Design review of a minibinder against NifT

The target was the putative nitrogen fixation protein NifT from Pseudomonadota.

Target sequence: MKIMIRKDSAGILSAYVPKKDLEEPIVQMDKPHLWGGAITLANGWRLELPDLASDTRLPITVEARRLEG

Starting binder sequence: GSEEELLKNFEEEDVDAFNYQARKAVEEEDLEAVEQFADYAKRLAEALSNDEELPGKFKAAYRKLLSKIEELRKRQ

This is the structural model for those sequences.
Amino acid sequence: MKIMIRKDSAGILSAYVPKKDLEEPIVQMDKPHLWGGAITLANGWRLELPDLASDTRLPITVEARRLEG
Amino acid sequence: GSEEELLKNFEEEDVDAFNYQARKAVEEEDLEAVEQFADYAKRLAEALSNDEELPGKFKAAYRKLLSKIEELRKRQ
């Protein structure tokens, strides 16, 4: 599913899921950065993100896979 | 690299999400975010140069966001 990741002026990362009209803060990352692993949204969703460079500019739209618990 | 591939894979269905989030940044008057969306629009227009419609949409978005950046900077 496609998501847009952005960072606000307070430094908070969020994911916007257009298909669901859902926007949630990112509250945990399994790696020391966004890419190449799973992230956890405040609503409990876990998403697998593509393996991009750690200096990838935000905002960016990526294909993510929702992980089943 | 991989970022360039993501920009080139941007599709017409993704435009509404871009416009929605860019509008939110403008409404919040978040200058830094508006500048980042302007940069994103410029990069999308360049990466999608072979598409018949999308570059025009992002060039238009870029111009609107630049105008808003100037407005926000004058308020400071």

All structures and outcomes here were predicted by computation rather than measured, and real binding may differ.

1. The first variant combined E3Q and D14E, and it was predicted to bind far more weakly than the starting design, which remained the incumbent. Binder Gln3 still rested against target Thr56 and added a hydrogen bond to the backbone of Arg57. The longer Glu14 kept its salt bridge to target Lys2, but the binder's Glu11 and Glu13 lost theirs. The extra length may have disturbed the acidic cluster around that lysine, although neither swap was tested alone.

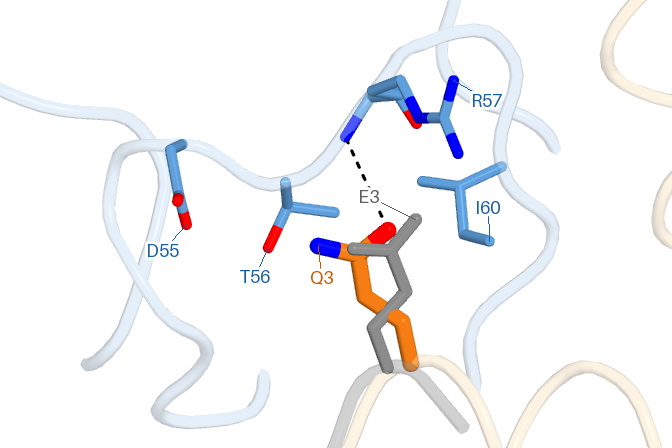
E3Q beside target Thr56, Arg57 and Ile60, with the old side chain in gray, the new one in orange and target residues in blue. The close-ups each come from a single predicted structure, whose polar contacts are dashed; the text goes by what most predictions agree on, which may be fewer bonds.

2. Y20K, in the binder's second helix, gave a predicted gain. Tyr20 had lain against target Tyr16, whereas Lys20 formed a salt bridge with target Asp21, suggesting that a complementary charge served this spot better than an aromatic contact. Elsewhere, binder Glu3 paired with target Arg57 and binder Tyr40 gained a hydrogen bond to the side chain of target Thr61, while binder Gln21 lost its bond to target Glu23. This variant became the incumbent.

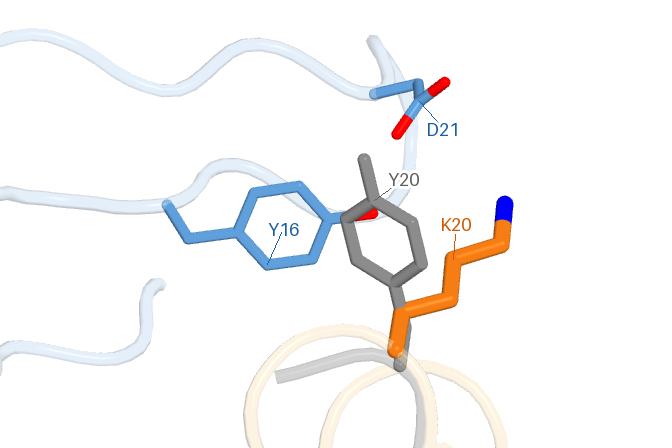
Y20K with target Tyr16 and Asp21.

3. With L6G and Q21V together, computed binding went down sharply. Leu6, in the binder's first helix, had nestled against target Leu52 and Ile60, but glycine only grazed Thr61. Binder Val21 kept contact with target Met4 and Tyr16, though it could not hydrogen bond to Arg6 as glutamine had. Glycine and valine are also poorer helix formers than the residues they replaced, so either swap could have contributed. Neither was kept.

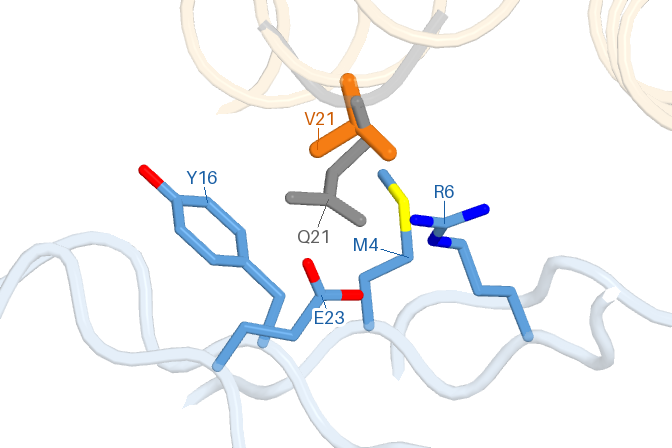
Q21V among target Met4, Arg6, Tyr16 and Glu23.

4. R63E left predicted binding about the same and was not carried forward. This position in the binder's fourth helix had no lasting contact with the target as either arginine or glutamate, which probably explains why reversing its charge mattered so little. Binder Tyr40 lost its hydrogen bond to the side chain of target Thr61 at no evident cost.

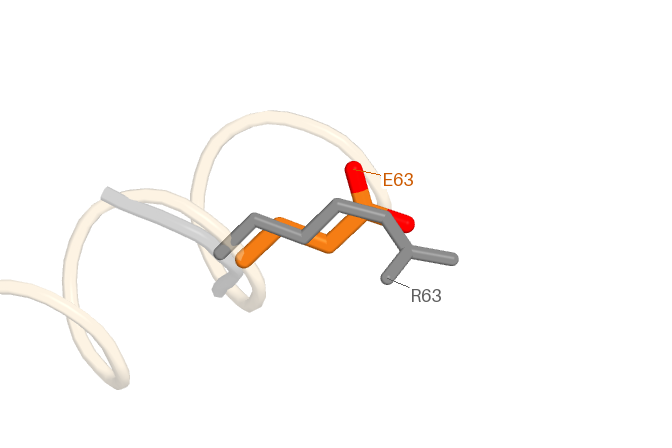
R63E, with no target residue near enough to be drawn.

5. Pairing L6F with F10A made no clear difference to computed binding, and the incumbent stayed. Binder Phe6 retained target Leu52 and exchanged Ile60 for Pro50, Val62 and Glu63, while binder Glu3 met Ile60 and gave up its salt bridge to target Arg57. Phe10, in a binder loop, had only brushed target Thr61, so alanine removed little there. The added and lost contacts may have roughly balanced.

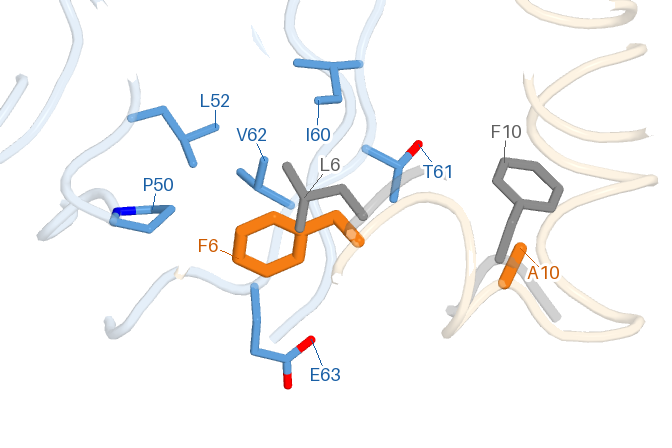
L6F and F10A with target Pro50, Leu52, Ile60, Thr61, Val62 and Glu63.

6. The E13R variant was predicted to bind more weakly and was set aside. Glu13, early in the binder's second helix, had formed a salt bridge with target Lys2. Arginine put a positive charge near that same lysine, and the switch from attraction to repulsion was the likely cause.

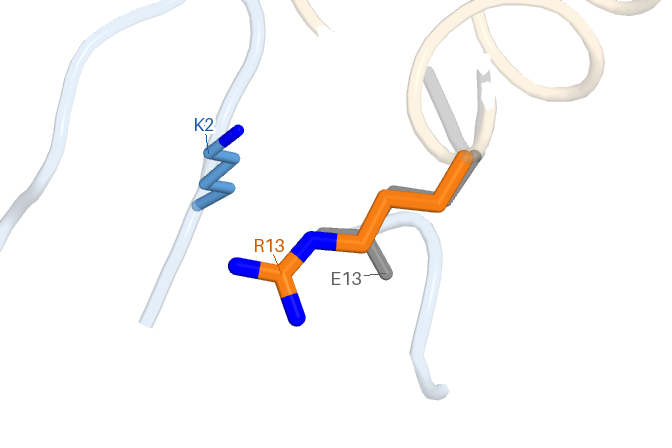
E13R next to target Lys2.

7. Y40V, in the binder's third helix, brought a large predicted loss. Tyr40 had covered target Pro59 and Ile60 and hydrogen bonded to both the backbone and the side chain of Thr61. Valine, short and without a hydroxyl, reached only Pro59. The binder also lost Leu6's contact with target Ile60 and the salt bridges made by its Glu3 and Glu11. Tyrosine stayed, and its combination of a broad ring and a polar tip appeared to anchor this part of the interface.

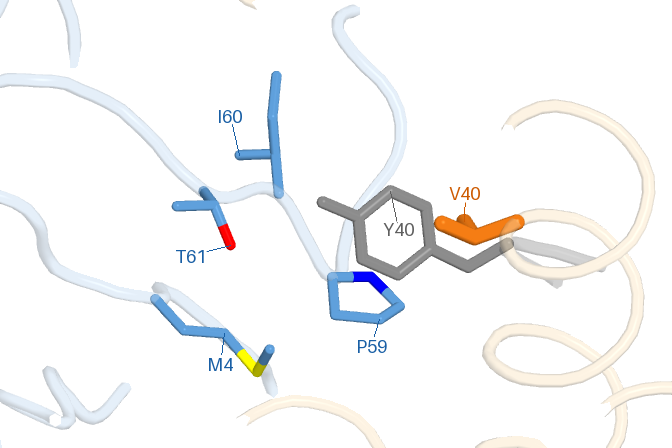
Y40V with target Met4, Pro59, Ile60 and Thr61.

8. Computed binding went down with E3D, so glutamate was retained. Binder Glu3 had paired with target Arg57, but aspartate, with the same charge and one carbon fewer, held no stable contact. Binder Glu11 and Glu13 also lost their salt bridges to target Lys2. Shorter reach may have mattered, though its effect could not be separated from that wider rearrangement.

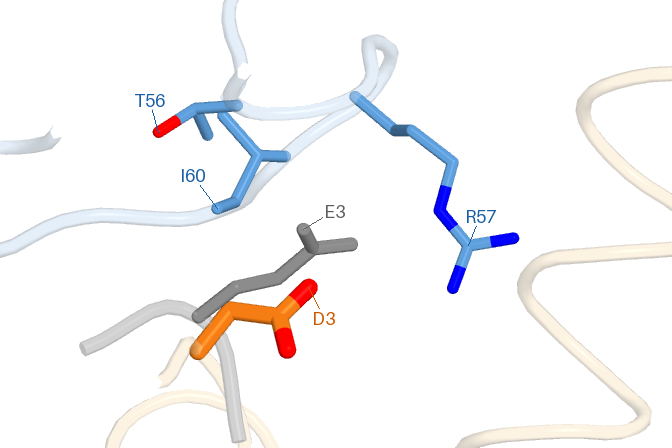
E3D near target Thr56, Arg57 and Ile60.

9. A variant carrying Q21M and Q36N was predicted to bind more tightly and became the incumbent. Binder Met21 lay against target Met4 and Tyr16, as glutamine had, without the hydrogen bond to Arg6. A flexible nonpolar chain plausibly suited those hydrophobic neighbors better. Binder Asn36, like Gln36, only skimmed target Leu58 and Pro59, but its share of the effect was unknown. The gain came even though binder Glu3 lost its bridge to target Arg57 and binder Tyr40 its bond to the target's Thr61 side chain.

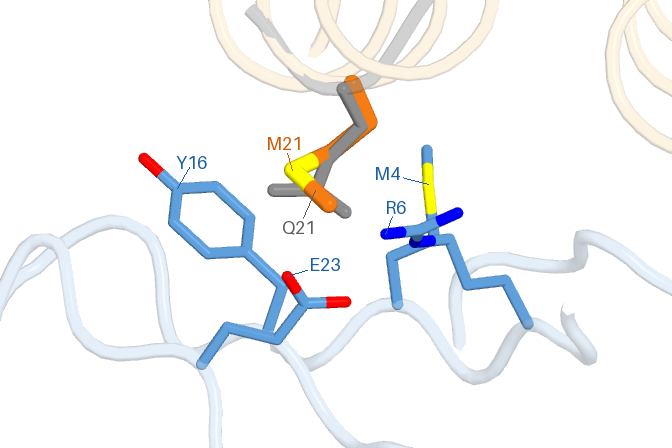
Q21M with target Met4, Arg6, Tyr16 and Glu23.

10. D14A with Y40R produced a large predicted loss, and both were dropped. The variant could not be placed reliably on the target, so its new contacts were unknown. Alanine removed the charge with which binder Asp14 had held target Lys2, and arginine replaced the ring that had covered target Pro59 and Ile60. The earlier Y40V result made the missing tyrosine a plausible cause, without ruling out D14A.

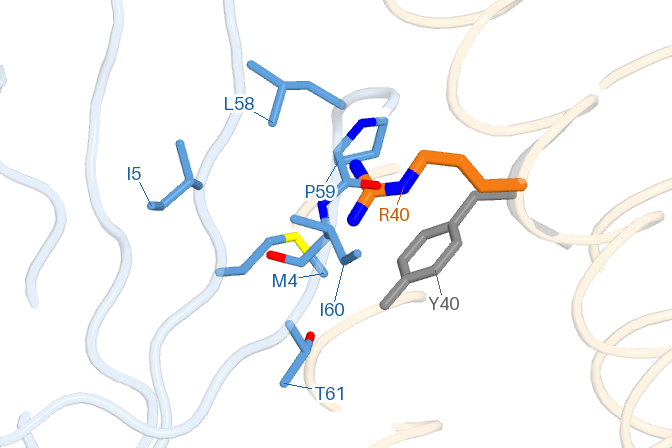
Y40R, laid onto the earlier design's pose, with target Met4, Pro59, Ile60 and Thr61.

11. When E3I and D14P were made together, computed binding fell steeply and the incumbent stood. No dependable binding arrangement emerged. Previously, binder Glu3 had touched target Thr56, and binder Asp14 had paired with target Lys2. Proline cannot form that salt bridge and may have distorted the early part of the second helix, though the isoleucine could also have contributed.

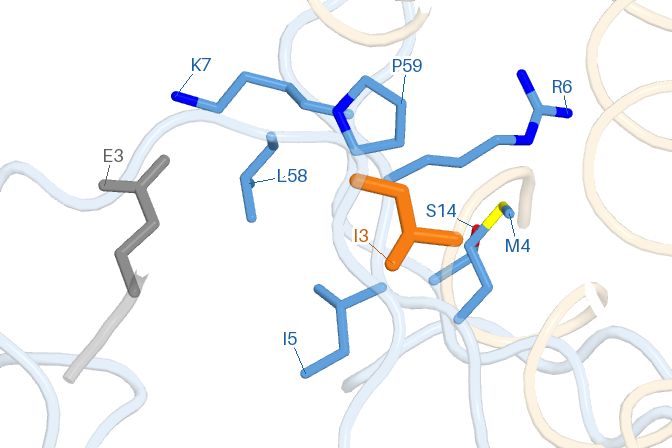
E3I, overlaid on the earlier design's pose, with target residues including Met4, Arg6, Leu58 and Pro59.

12. L6A and E28N together raised computed binding, and both passed into the incumbent. Binder Ala6 kept contact with target Ile60 but no longer reached Leu52, and binder Asn28 gave up the salt bridge that Glu28 had made with target Arg6. Meanwhile, binder Glu3 regained target Arg57, and binder Tyr40 again bonded to the side chain of target Thr61. The binder may have seated itself better, but the contacts at the swapped positions did not explain the gain.

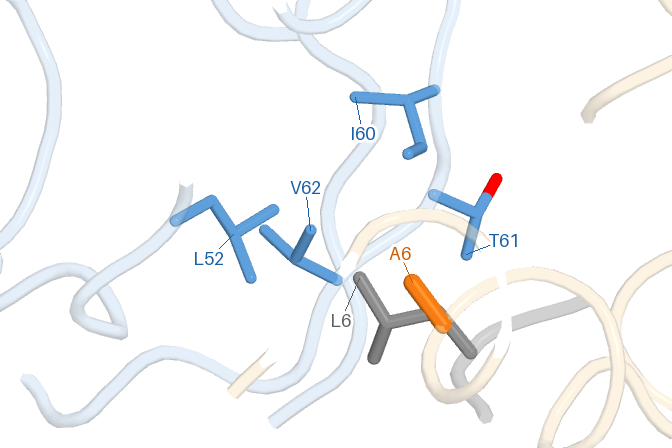
L6A beside target Leu52, Ile60, Thr61 and Val62.

13. The variant with K24Q and D30Q was predicted to bind more weakly and was not kept. Binder Lys24 had formed a salt bridge with target Glu23 despite lying near the positive Arg6, and Asp30, in a binder loop, had hydrogen bonded to the backbone and side chain of target Ser9. The glutamines made only glancing contact with these partners, and binder Phe37 and Glu3 lost their holds on target Arg6 and Arg57, respectively. A neutral amide seemed a poor substitute at one or both sites.

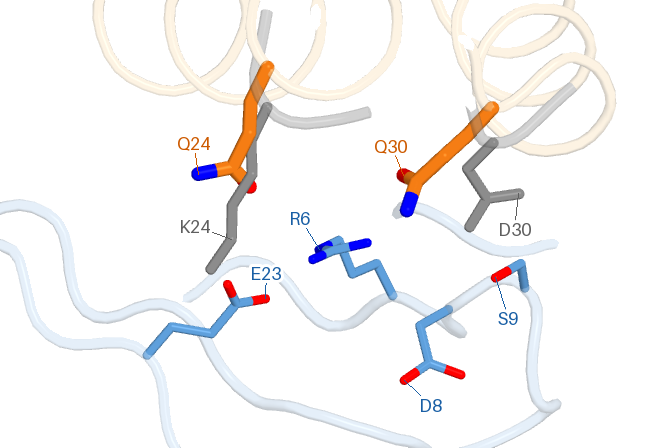
D30Q and K24Q with target Arg6, Asp8, Ser9 and Glu23.

14. Combining A6W with Y40I led to a large predicted loss, leaving the incumbent unchanged. The variant's placement was too uncertain for contacts to be read. Isoleucine lacked the ring and hydroxyl that binder Tyr40 had presented to target Pro59, Ile60 and Thr61, in line with the other losses at that position. Tryptophan might also have fitted poorly near target Ile60, although the earlier tolerance of binder Phe6 argued against blaming bulk alone.

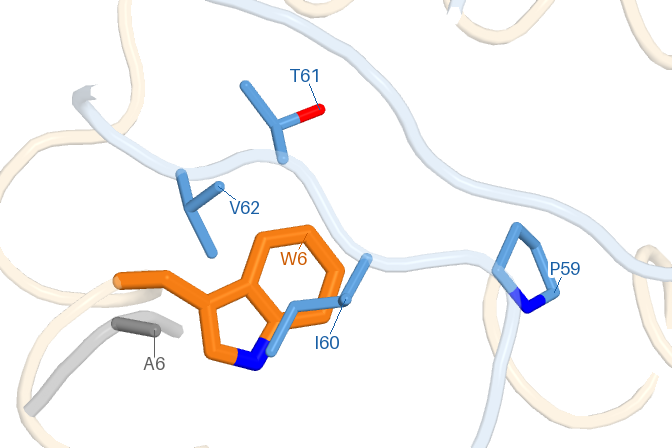
A6W near target Pro59, Ile60, Thr61 and Val62.

15. R43F lowered computed binding and was discarded. Arg43, in the binder's third helix, had lain against target Arg57 despite their like charges, whereas phenylalanine found no lasting partner. Binder Glu11 also lost its bridge to target Lys2, and binder Tyr40 its bond to the target's Thr61 side chain; new contacts elsewhere did not compensate. Arginines can stack against each other, so the original contact may have been worth more than its repulsion cost.

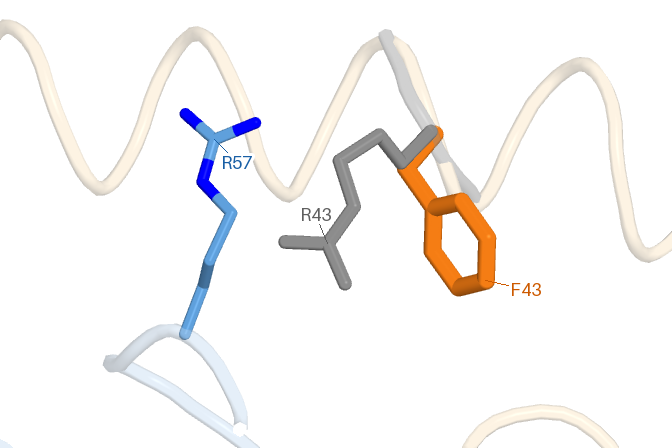
R43F beside target Arg57.

16. With S67K, predicted binding was essentially unchanged, and the incumbent kept its serine. Neither side chain made a steady contact with the target. As with R63E, the swap lay in the binder's fourth helix, apparently too far from the interface for a change in charge to matter.

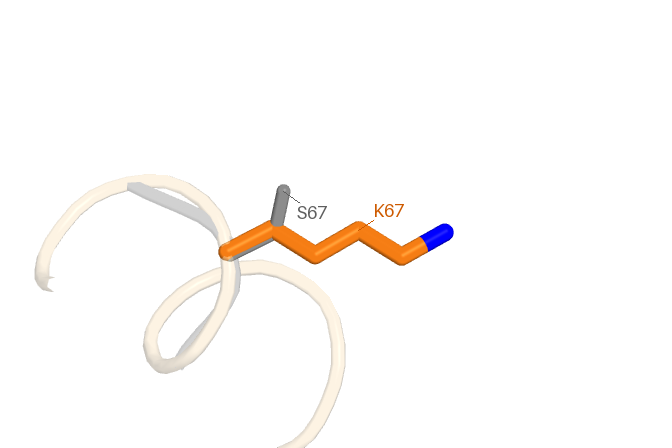
S67K, with no target residue close enough to show.

17. A6H together with M21Y was predicted to bind far more weakly, and neither swap was retained. Binder His6 left target Ile60 for Pro50, Leu52 and Val62. Binder Tyr21 kept target Met4 and Tyr16, reached Arg6 and hydrogen bonded to Glu23. However, the salt bridges from binder Glu3, Lys20 and Lys24 to target Arg57, Asp21 and Glu23, respectively, disappeared. The larger side chains may have won their contacts by displacing more useful ones, with either or both responsible.

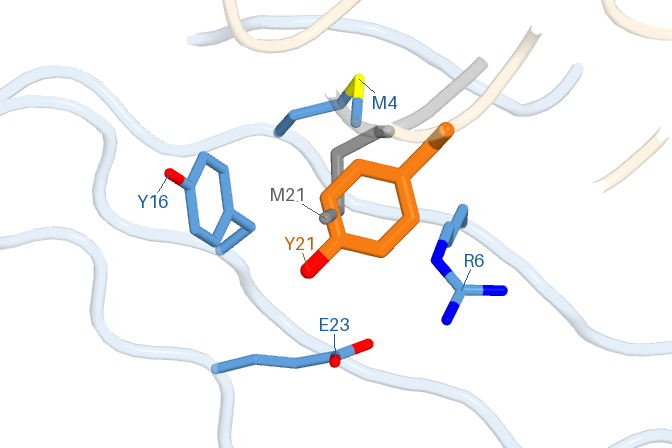
M21Y among target Met4, Arg6, Tyr16 and Glu23.

18. For E11Y with N36Y, computed binding dropped a long way, and the incumbent held. The prediction offered no trustworthy placement of the variant. Glu11, in a binder loop, had formed a salt bridge with target Lys2 that tyrosine could not reproduce. Binder Asn36 had sat at the fringe of target Leu58 and Pro59, where a large ring might have been awkward. Both explanations remained conjecture.

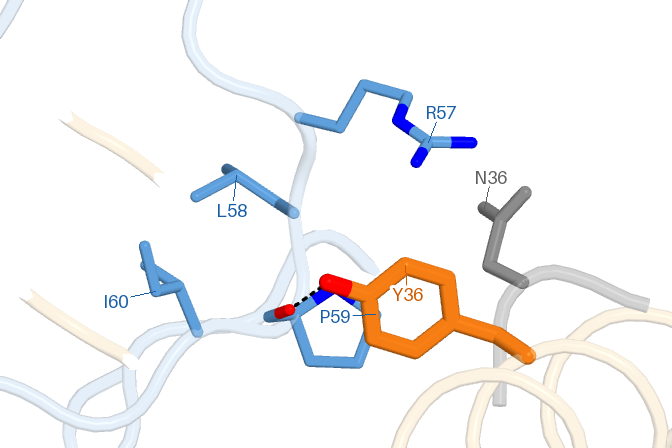
N36Y with target Arg57, Leu58, Pro59 and Ile60.

19. E13Y and D30T together gave a large predicted loss and were not adopted. Again the binder's position on the target was unresolved. Binder Glu13 had by then made only marginal contact with target Lys2, whereas binder Asp30 had hydrogen bonded to target Ser9. Losing that aspartate was a plausible cause, consistent with the variant containing D30Q, but position 30 was never changed alone.

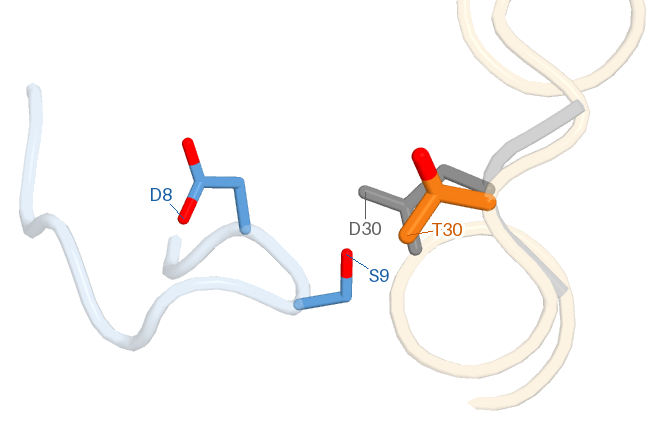
D30T, superimposed on the earlier design's pose, with target Asp8 and Ser9.

The best design overall was variant 12, which carried L6A, Y20K, Q21M, E28N and Q36N. It was predicted to bind far more tightly than the starting design, and its interface was modelled with confidence.

Final binder sequence: GSEEEALKNFEEEDVDAFNKMARKAVENEDLEAVENFADYAKRLAEALSNDEELPGKFKAAYRKLLSKIEELRKRQ

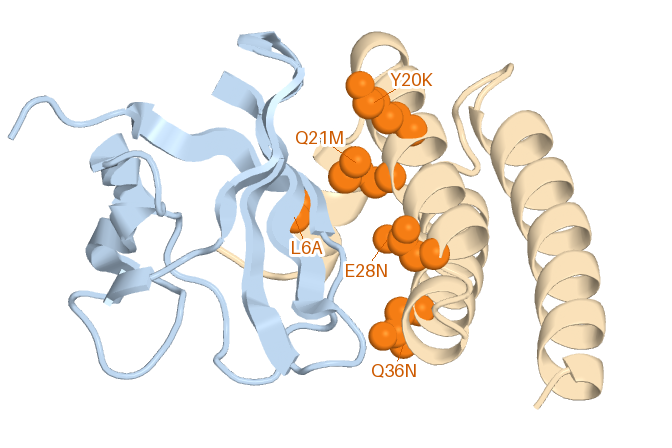
The whole final complex, with the target in pale blue, the binder in pale orange and side chains that differ from the start as orange spheres.

The predictions favored a hydrophobic center over target Met4, Tyr16, Pro59 and Ile60. Binder position 40 was best served by tyrosine, which combined packing with hydrogen bonds to target Thr61; every variant that replaced it suffered a large predicted loss. At binder position 21, flexible methionine accompanied a gain, while branched valine and bulky tyrosine accompanied losses, always alongside another swap. Alanine sufficed at binder position 6. The binder's Ala17 and Phe37 added to the nonpolar surface but were never varied.

Around that center, the predictions favored complementary polar groups: lysine at binder position 20 for target Asp21, acids at binder positions 11, 13 and 14 near target Lys2, and glutamate over aspartate at binder position 3 for target Arg57. Binder Arg43 was worth keeping beside that same arginine, which also paired with the untested binder Asp39. Support for binder Lys24 facing target Glu23, and binder Asp30 facing target Ser9, came only from paired swaps.

On this computed evidence, the changes to avoid were replacing binder Tyr40, removing or reversing negative charge near target Lys2, and adding bulk at the expense of neighboring salt bridges. Not every salt bridge was needed, since binder Glu28 was given up in an improved variant, and the swaps in the fourth helix offered no predicted benefit.